The target is a DNA primase/polymerase bifunctional N-terminal domain-containing protein from Streptomyces, or possibly one domain of it: MSTLGTPLARSLTEAERAISSWLAGSLNRPQEAWDQWANGPIALLALGRRFSAVRLADELVYAVAVGQGATAVLRACLRGPVIHDPRGRRFYALVPPSPSPRSLGPYATHLGLGHYLGVPRIGDNEPDAAHASYWAVPMSAPGALCDPIRLDQVIEAGTTALDSQAES

The starting design is an 85-residue minibinder: MSEEDAEREFIEFKRDMRRFFEEEKEAGKLESFRKILLIMRRDYEELLAEFEAAGLEDSLEYRYLKVLKRFVDELLREVEEAMRS

This is the structural model for those sequences.
Amino acid sequence: MSTLGTPLARSLTEAERAISSWLAGSLNRPQEAWDQWANGPIALLALGRRFSAVRLADELVYAVAVGQGATAVLRACLRGPVIHDPRGRRFYALVPPSPSPRSLGPYATHLGLGHYLGVPRIGDNEPDAAHASYWAVPMSAPGALCDPIRLDQVIEAGTTALDSQAES
Amino acid sequence: MSEEDAEREFIEFKRDMRRFFEEEKEAGKLESFRKILLIMRRDYEELLAEFEAAGLEDSLEYRYLKVLKRFVDELLREVEEAMRS
């Protein structure tokens, strides 16, 4: 079998391998995710089947953080996996799949079927010099996703904060 | 999804994919990017076939998937041309 497709050849722990395998299952042919991670830092994974994502504008997250580290606030508030794309100035909270997107206001967008997300290798938890996507909040276990209720609360709080700033 | 939301998201999708193309070109990794595009094209084809088998060709989702696939087809041609020079 492929030597590069084996998680042990890339020094993943058993827990990290389980999470990576779960994420790879978003593709009809999961080996293709492993091939992408072997060849670079990001795998483009399909949304809308196994999980979806809510894209959060950087300013929304920073408005909720209010002088604290965004990663620490997101971890405390969402208690689920979040990817940061610094070059795109967006965070992505991973959520249970939904067949239809809904409006979440001007600072957040639900991304589902037909869309893809650049998912970093498990363990890439810090930005690098190239500002590649990284896990701002790592996935704690296979399929452990953000709670939509907590996410709605963060979006509401951030939107309120940004709207208040715009009025001043 | 409204048609206005689809148009906005398509613009963002194109921008993100073209940024990815330029980054992979600068890194000398166009072959791997081409492979990613081939995966996406095949996945769109399979998904469109599912909608067709279900009789859902009139849906906004079906039309949007066709738009996404058409762009990926265009981008694939651009990548292949860049690789031939």
């Amino acid at each position: 079998m492929s030597t590069l497709g084996t998680p042990l050849a890339r020094s993943l722990t058993e827990a990290e391998r389980a999470i990576s395998s779960w994420l790879a299952g978003s593709l009809n042919r999961p080996q293709e995710a492993w091939d992408q991670w072997a060849n670079g830092p990001i795998a483009l994974l399909a949304l809308g089947r196994r999980f979806s994502a809510v894209r959060l504008a950087d300013e929304l997250v920073y408005a909720v953080a209010v002088g604290q580290g965004a990663t620490a606030v997101l971890r405390a508030c969402l208690r689920g996996p979040v990817i940061h794309d610094p070059r795109g100035r967006r965070f992505y909270a991973l959520v249970p799949p939904s067949p239809s997107p809904r409006s979440l206001g001007p600072y957040a967008t639900h991304l589902g079927l037909g869309h893809y997300l650049g998912v970093p290798r498990i363990g890439d938890n810090e930005p690098d010099a190239a500002h590649a996507s990284y896990w701002a909040v790592p996935m704690s276990a296979p399929g452990a996703l953000c709670d939509p209720i907590r996410l709605d609360q963060v979006i509401e709080a951030g939107t309120t904060a940004l709207d208040s700033q715009a009025e001043s | 999804m409204s048609e206005e939301d689809a148009e906005r998201e398509f613009i963002e999708f194109k921008r993100d994919m073209r940024r990815f193309f330029e980054e992979e070109k600068e890194a000398g990794k166009l072959e791997s990017f081409r492979k990613i595009l081939l995966i996406m094209r095949r996945d769109y084809e399979e998904l469109l076939a599912e909608f067709e088998a279900a009789g859902l060709e009139d849906s906004l989702e079906y039309r949007y998937l066709k738009v996404l696939k058409r762009f990926v087809d265009e981008l694939l041609r651009e990548v292949e041309e860049a690789m031939r020079s």

The site has a hydrophobic patch formed by target I42, L44, L113 and Y116, together with charged target residues such as R29, E32, R55, R87 and R90. Binder helix 2 lays I36, M40, Y44 and L47 along the patch, helix 1 supplies salt bridges, and helix 3 reaches target G114 and H115. Every structure and outcome described here is computed, and no binding has been measured. Each design is made from, and compared with, the best so far, called the working design.

The mutation E31A, in helix 2, leaves predicted binding essentially unchanged. Neither glutamate nor alanine keeps a contact with the target, so the lost charge has no evident role at the interface. The starting sequence remains the working design.

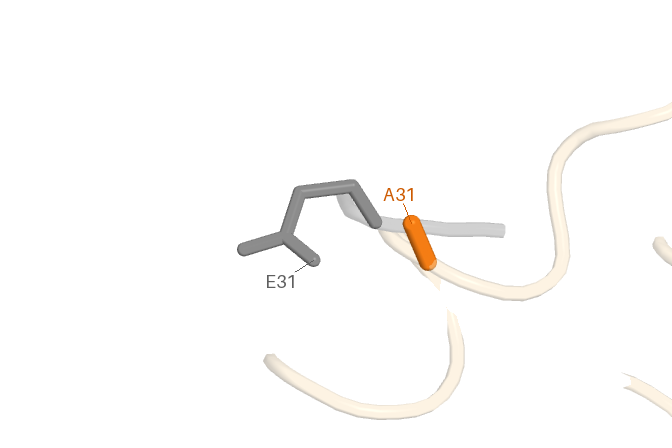
E31A, with the old side chain gray and the new one orange; target residues, blue in the close-ups, are too distant to appear here. Throughout, dashed lines are the polar contacts of just the one model drawn; the text follows the consensus of the predictions, so the two can differ.

S32H, at the next position, is predicted to strengthen binding. Serine has no lasting partner, whereas histidine rests against target Q36 and N39. Its larger, polar ring probably spans a gap to these amide-bearing residues that serine cannot. H32 enters the working design.

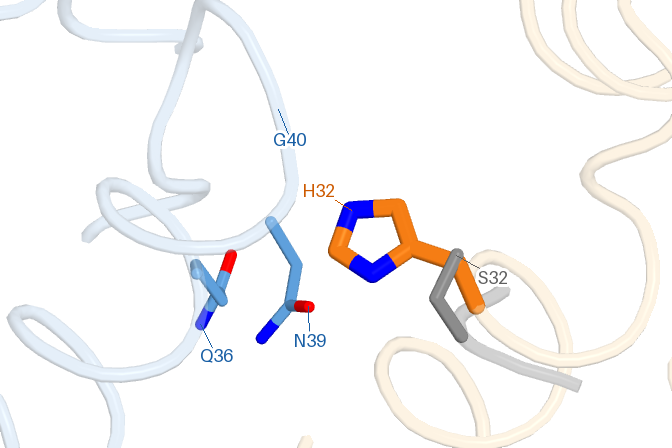
S32H with target Q36, N39 and G40.

D43I, further along helix 2, is predicted to weaken binding sharply. Aspartate hydrogen-bonds to target Y116, and with isoleucine the binder can no longer be placed reliably on the target. A branched hydrocarbon side chain cannot accept that bond, which may contribute to the loss. D43 stays.

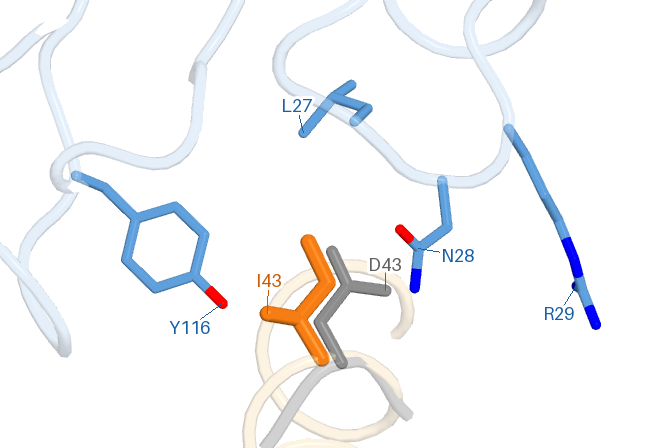
D43I with target L27, N28, R29 and Y116.

For M17F, in helix 1, the predicted effect is neutral. Phenylalanine reaches target L44, while methionine has no consistent contact in this working design. An added hydrophobic contact is not automatically a gain, and M17 is retained.

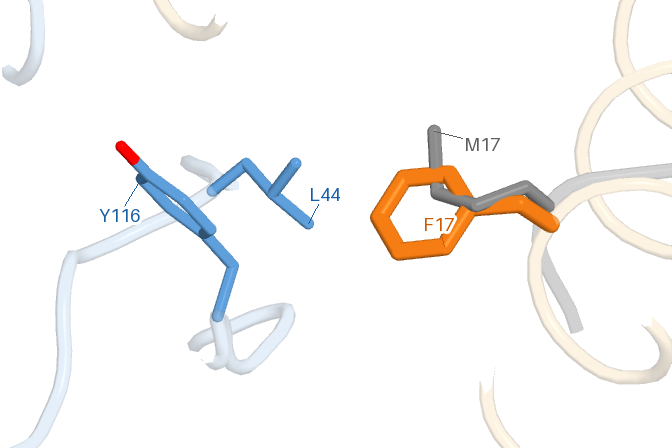
M17F beside target L44 and Y116.

D43H comes out far behind in the prediction and is discarded. Histidine leans on target L27 and gives up the hydrogen bond to target Y116. Since a polar ring fares poorly as well as isoleucine, the position seems to favor aspartate's compact shape, its charge, or both.

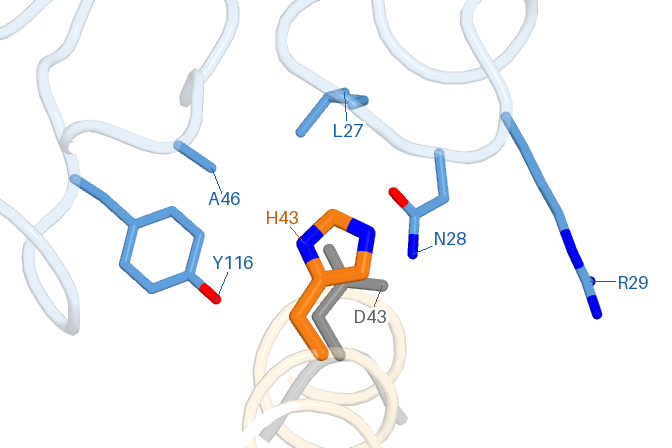
D43H among target L27, N28, R29, A46 and Y116.

The design combining E12Q, Y44H and L65I, one in each helix, is inferior by the score. Neutral Q12 loses the salt bridge to target R90 and only grazes it and target R55. H44 preserves tyrosine's contacts with target G114 and Y116, and position 65 remains peripheral. The binder's N-terminal end gains contacts with target S100, P101 and R102, while packing against target R87 and T109 disappears. The missing salt bridge is a plausible cost, but the mutations are not separated here, and none is kept.

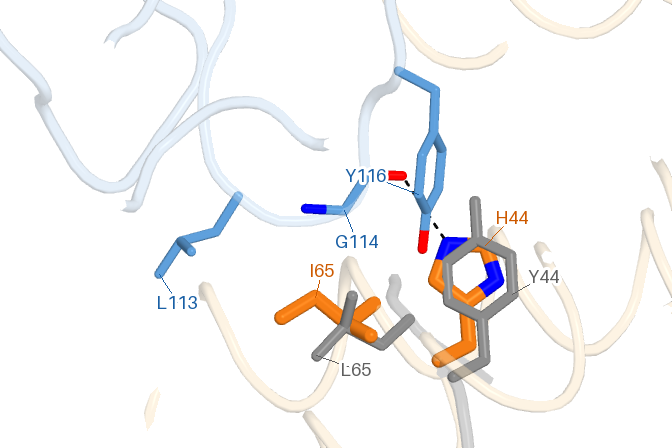
Y44H and L65I with target L113, G114 and Y116.

I36G, in helix 2, is predicted to diminish binding greatly. Isoleucine fits against target Q36 and L44, while glycine scarcely reaches the leucine. Removing the side chain probably uncovers hydrophobic surface, and glycine may also loosen the helix. I36 remains.

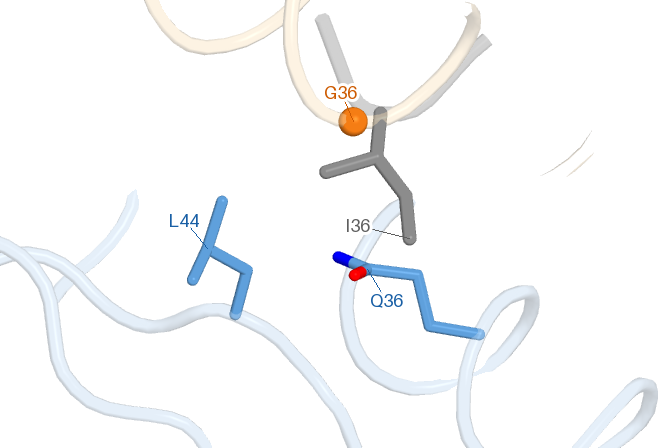
I36G facing target Q36 and L44.

With E23Q in helix 1 and D43T and L47W in helix 2, the predicted effect is strongly negative. The original residues provide, respectively, a salt bridge to target R87, a hydrogen bond to target Y116 and packing against target L113. The new complex is too uncertain for its contacts to be read. Earlier results make the loss of D43 a suspect, though the neutral glutamine or bulky tryptophan could also matter. The working design is unchanged.

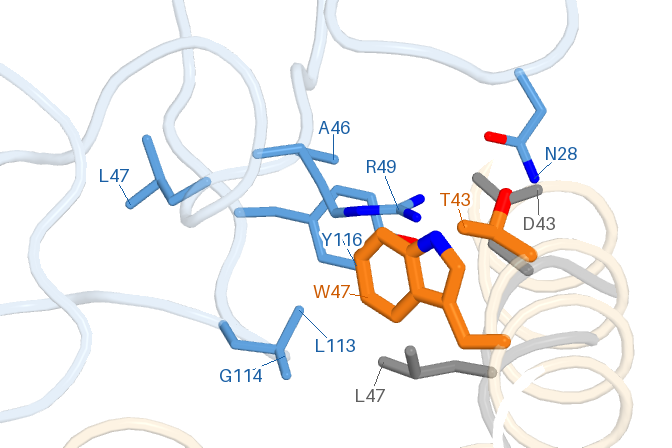
L47W and D43T with nearby target residues, including N28, R49, L113 and Y116.

E12W, I39K and D43Y together are far inferior by the score and are set aside. W12 lies against target R55 and R90 but cannot form a salt bridge. In helix 2, K39 contacts target E32 as isoleucine does, and Y43 meets target N28, A46 and Y116. Meanwhile binder I36 and M40 lose target L44, and binder Y44 loses target Y116. One reading is that the larger side chains make their own contacts at the expense of the central packing.

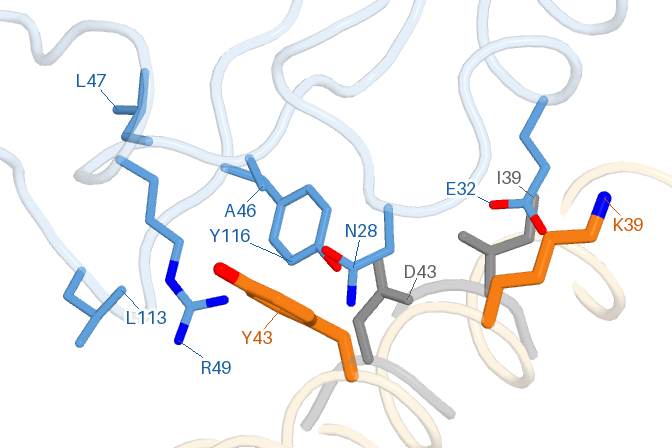
D43Y and I39K with nearby target residues, including N28, E32, A46 and Y116.

E23D, with Y64H and L65I in helix 3, is predicted to boost binding. The shorter D23 keeps the salt bridge to target R87, and H64 keeps the hydrogen bond to target H115, each shedding the accompanying packing. Like leucine, I65 only brushes target G114. Elsewhere, binder D43 gains a salt bridge to target R29, binder R19 approaches the like-charged target R87, and binder L68 leaves target G114. Smaller side chains that preserve the polar links may let the helices settle more favorably, although no single mutation can be credited. All three join the working design.

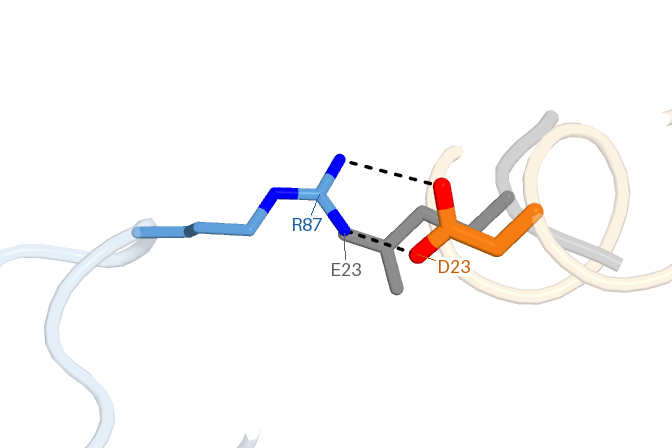
E23D next to target R87.

Y44H on its own is predicted to weaken binding markedly. Histidine still hydrogen-bonds to the backbone of target G114 and lies against that residue, but loses tyrosine's packing with target Y116. Binder M17, F20 and H32 also part from target L44, I42 and N39, respectively. Gains elsewhere, including a hydrogen bond from binder D43 to target Y116, do not compensate. The smaller ring appears to alter how this design sits on the target, and Y44 is kept.

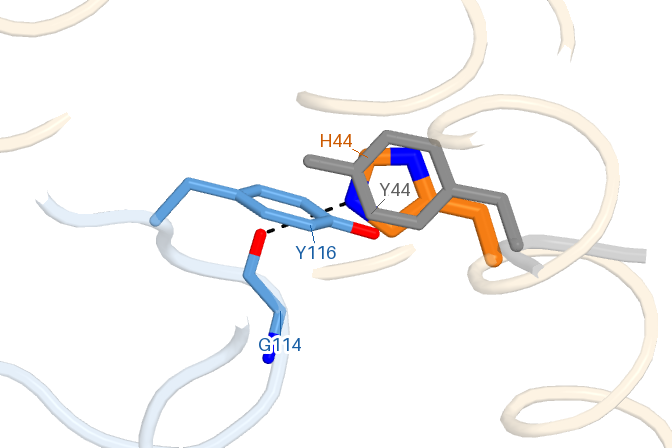
Y44H with target G114 and Y116.

M40I in helix 2, with K66R and L76I in helix 3, comes out behind in the prediction. Methionine spans target L44 and Y116, while isoleucine here reaches only the tyrosine. Binder M17 also loses target L44, and binder D43 its salt bridge to target R29. Thinner packing could explain the result, but positions 66 and 76, although off the interface, might act through the binder's fold. The mutations are not adopted.

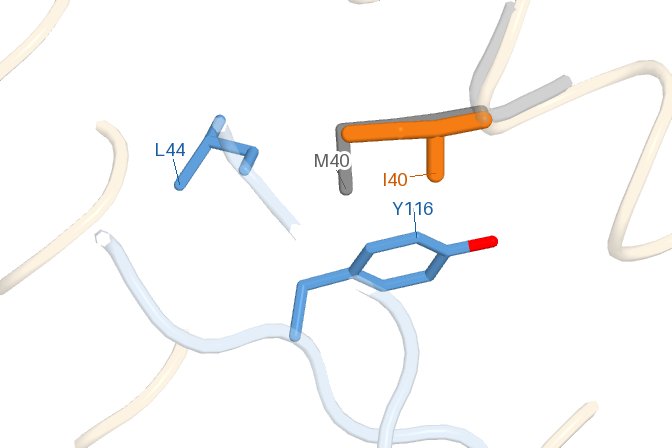
M40I beside target L44 and Y116.

K29L, I36V and M40W, all in helix 2, have a large negative predicted effect. L29 cannot make lysine's hydrogen bond to the backbone of target N39, and the shorter V36 retains target Q36 but loses target L44. W40 still contacts target L44 and Y116. Further along, binder D43 switches from target R29 to N28, while the links from binder R42 to target E32 and binder E46 to target N28 break. Removing bulk at one turn and adding it at the next may shift the helix. The working design stands.

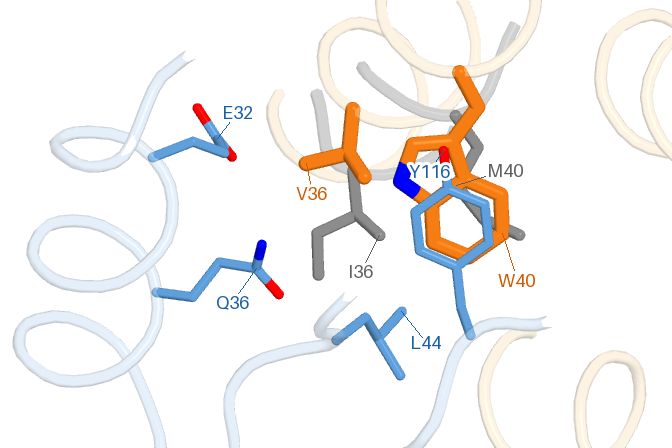
M40W and I36V with target E32, Q36, L44 and Y116.

H32F, D43N and Y44H are together predicted to diminish binding, and none is carried forward. F32 keeps the contacts with target Q36 and N39, and H44 those with target G114 and Y116. Uncharged N43 trades the salt bridge to target R29 for a hydrogen bond and packing with target Y116, and removes a like-charge pairing with target E32. Binder M17 and I36 lose target L44 and Q36, respectively. The setback is smaller than with Y44H alone, suggesting that the accompanying mutations partly offset it.

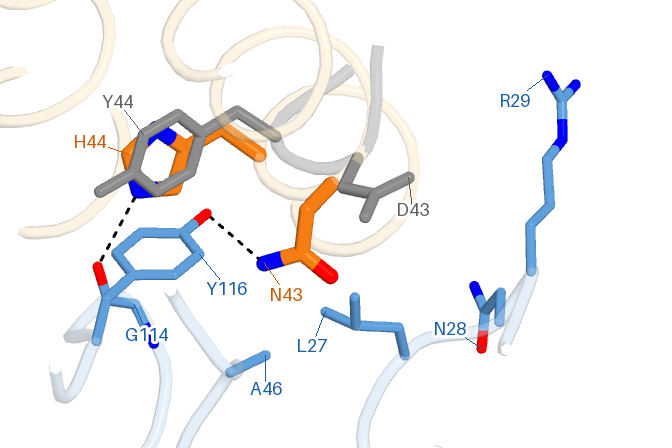
Y44H and D43N among target L27, N28, R29, A46, G114 and Y116.

F20L, M40I and Y44Q come out about level with the working design, which is retained. In helix 1, L20 takes over phenylalanine's contact with target I42, and I40 this time reaches both target L44 and Y116. Q44 loses target G114, including the backbone hydrogen bond, but stays against target Y116. Binder D43 exchanges target R29 for a salt bridge to target R49, which binder E50 loses, and hydrogen-bonds to target Y116. Neither M40 nor Y44 therefore seems indispensable, and the cost of replacing them probably depends on their neighbors.

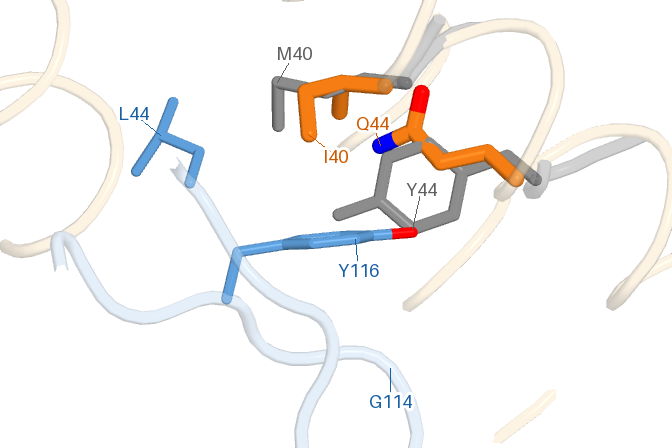
M40I and Y44Q with target L44, G114 and Y116.

The best design overall carries S32H, E23D, Y64H and L65I, and comes out far ahead of the start, with a confidently predicted interface: MSEEDAEREFIEFKRDMRRFFEDEKEAGKLEHFRKILLIMRRDYEELLAEFEAAGLEDSLEYRHIKVLKRFVDELLREVEEAMRS

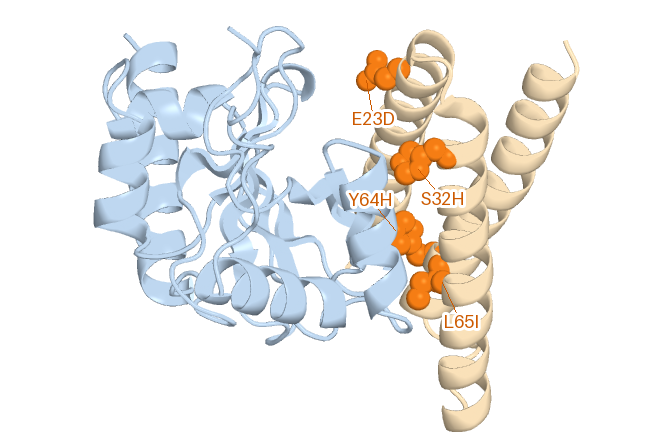
The final complex, with the target pale blue, the binder pale orange and the side chains that differ from the start as orange spheres.

The predictions favor a binder whose second helix covers the hydrophobic patch and makes polar links on either side. Position 36 calls for an aliphatic side chain long enough to reach target L44, such as isoleucine. Binder M40 and Y44 cover target L44, G114 and Y116, although isoleucine and glutamine can stand in when combined with L20. At position 43, aspartate is favored, within reach of target R29 or Y116. Histidine at 32 extends the interface to target Q36 and N39.

Around this center, the favored design sets acidic residues at 9, 12, 16, 23, 46 and 50 against target arginines, places L47 and F51 against target L113, and hydrogen-bonds through K29 and H64, though none of these contributions is tested alone. The predictions argue most clearly against isoleucine or histidine at 43, glycine at 36 and histidine at 44. They also counsel caution with combinations that remove acidic partners of the target's arginines, or that add bulky rings while giving up packing against target L44.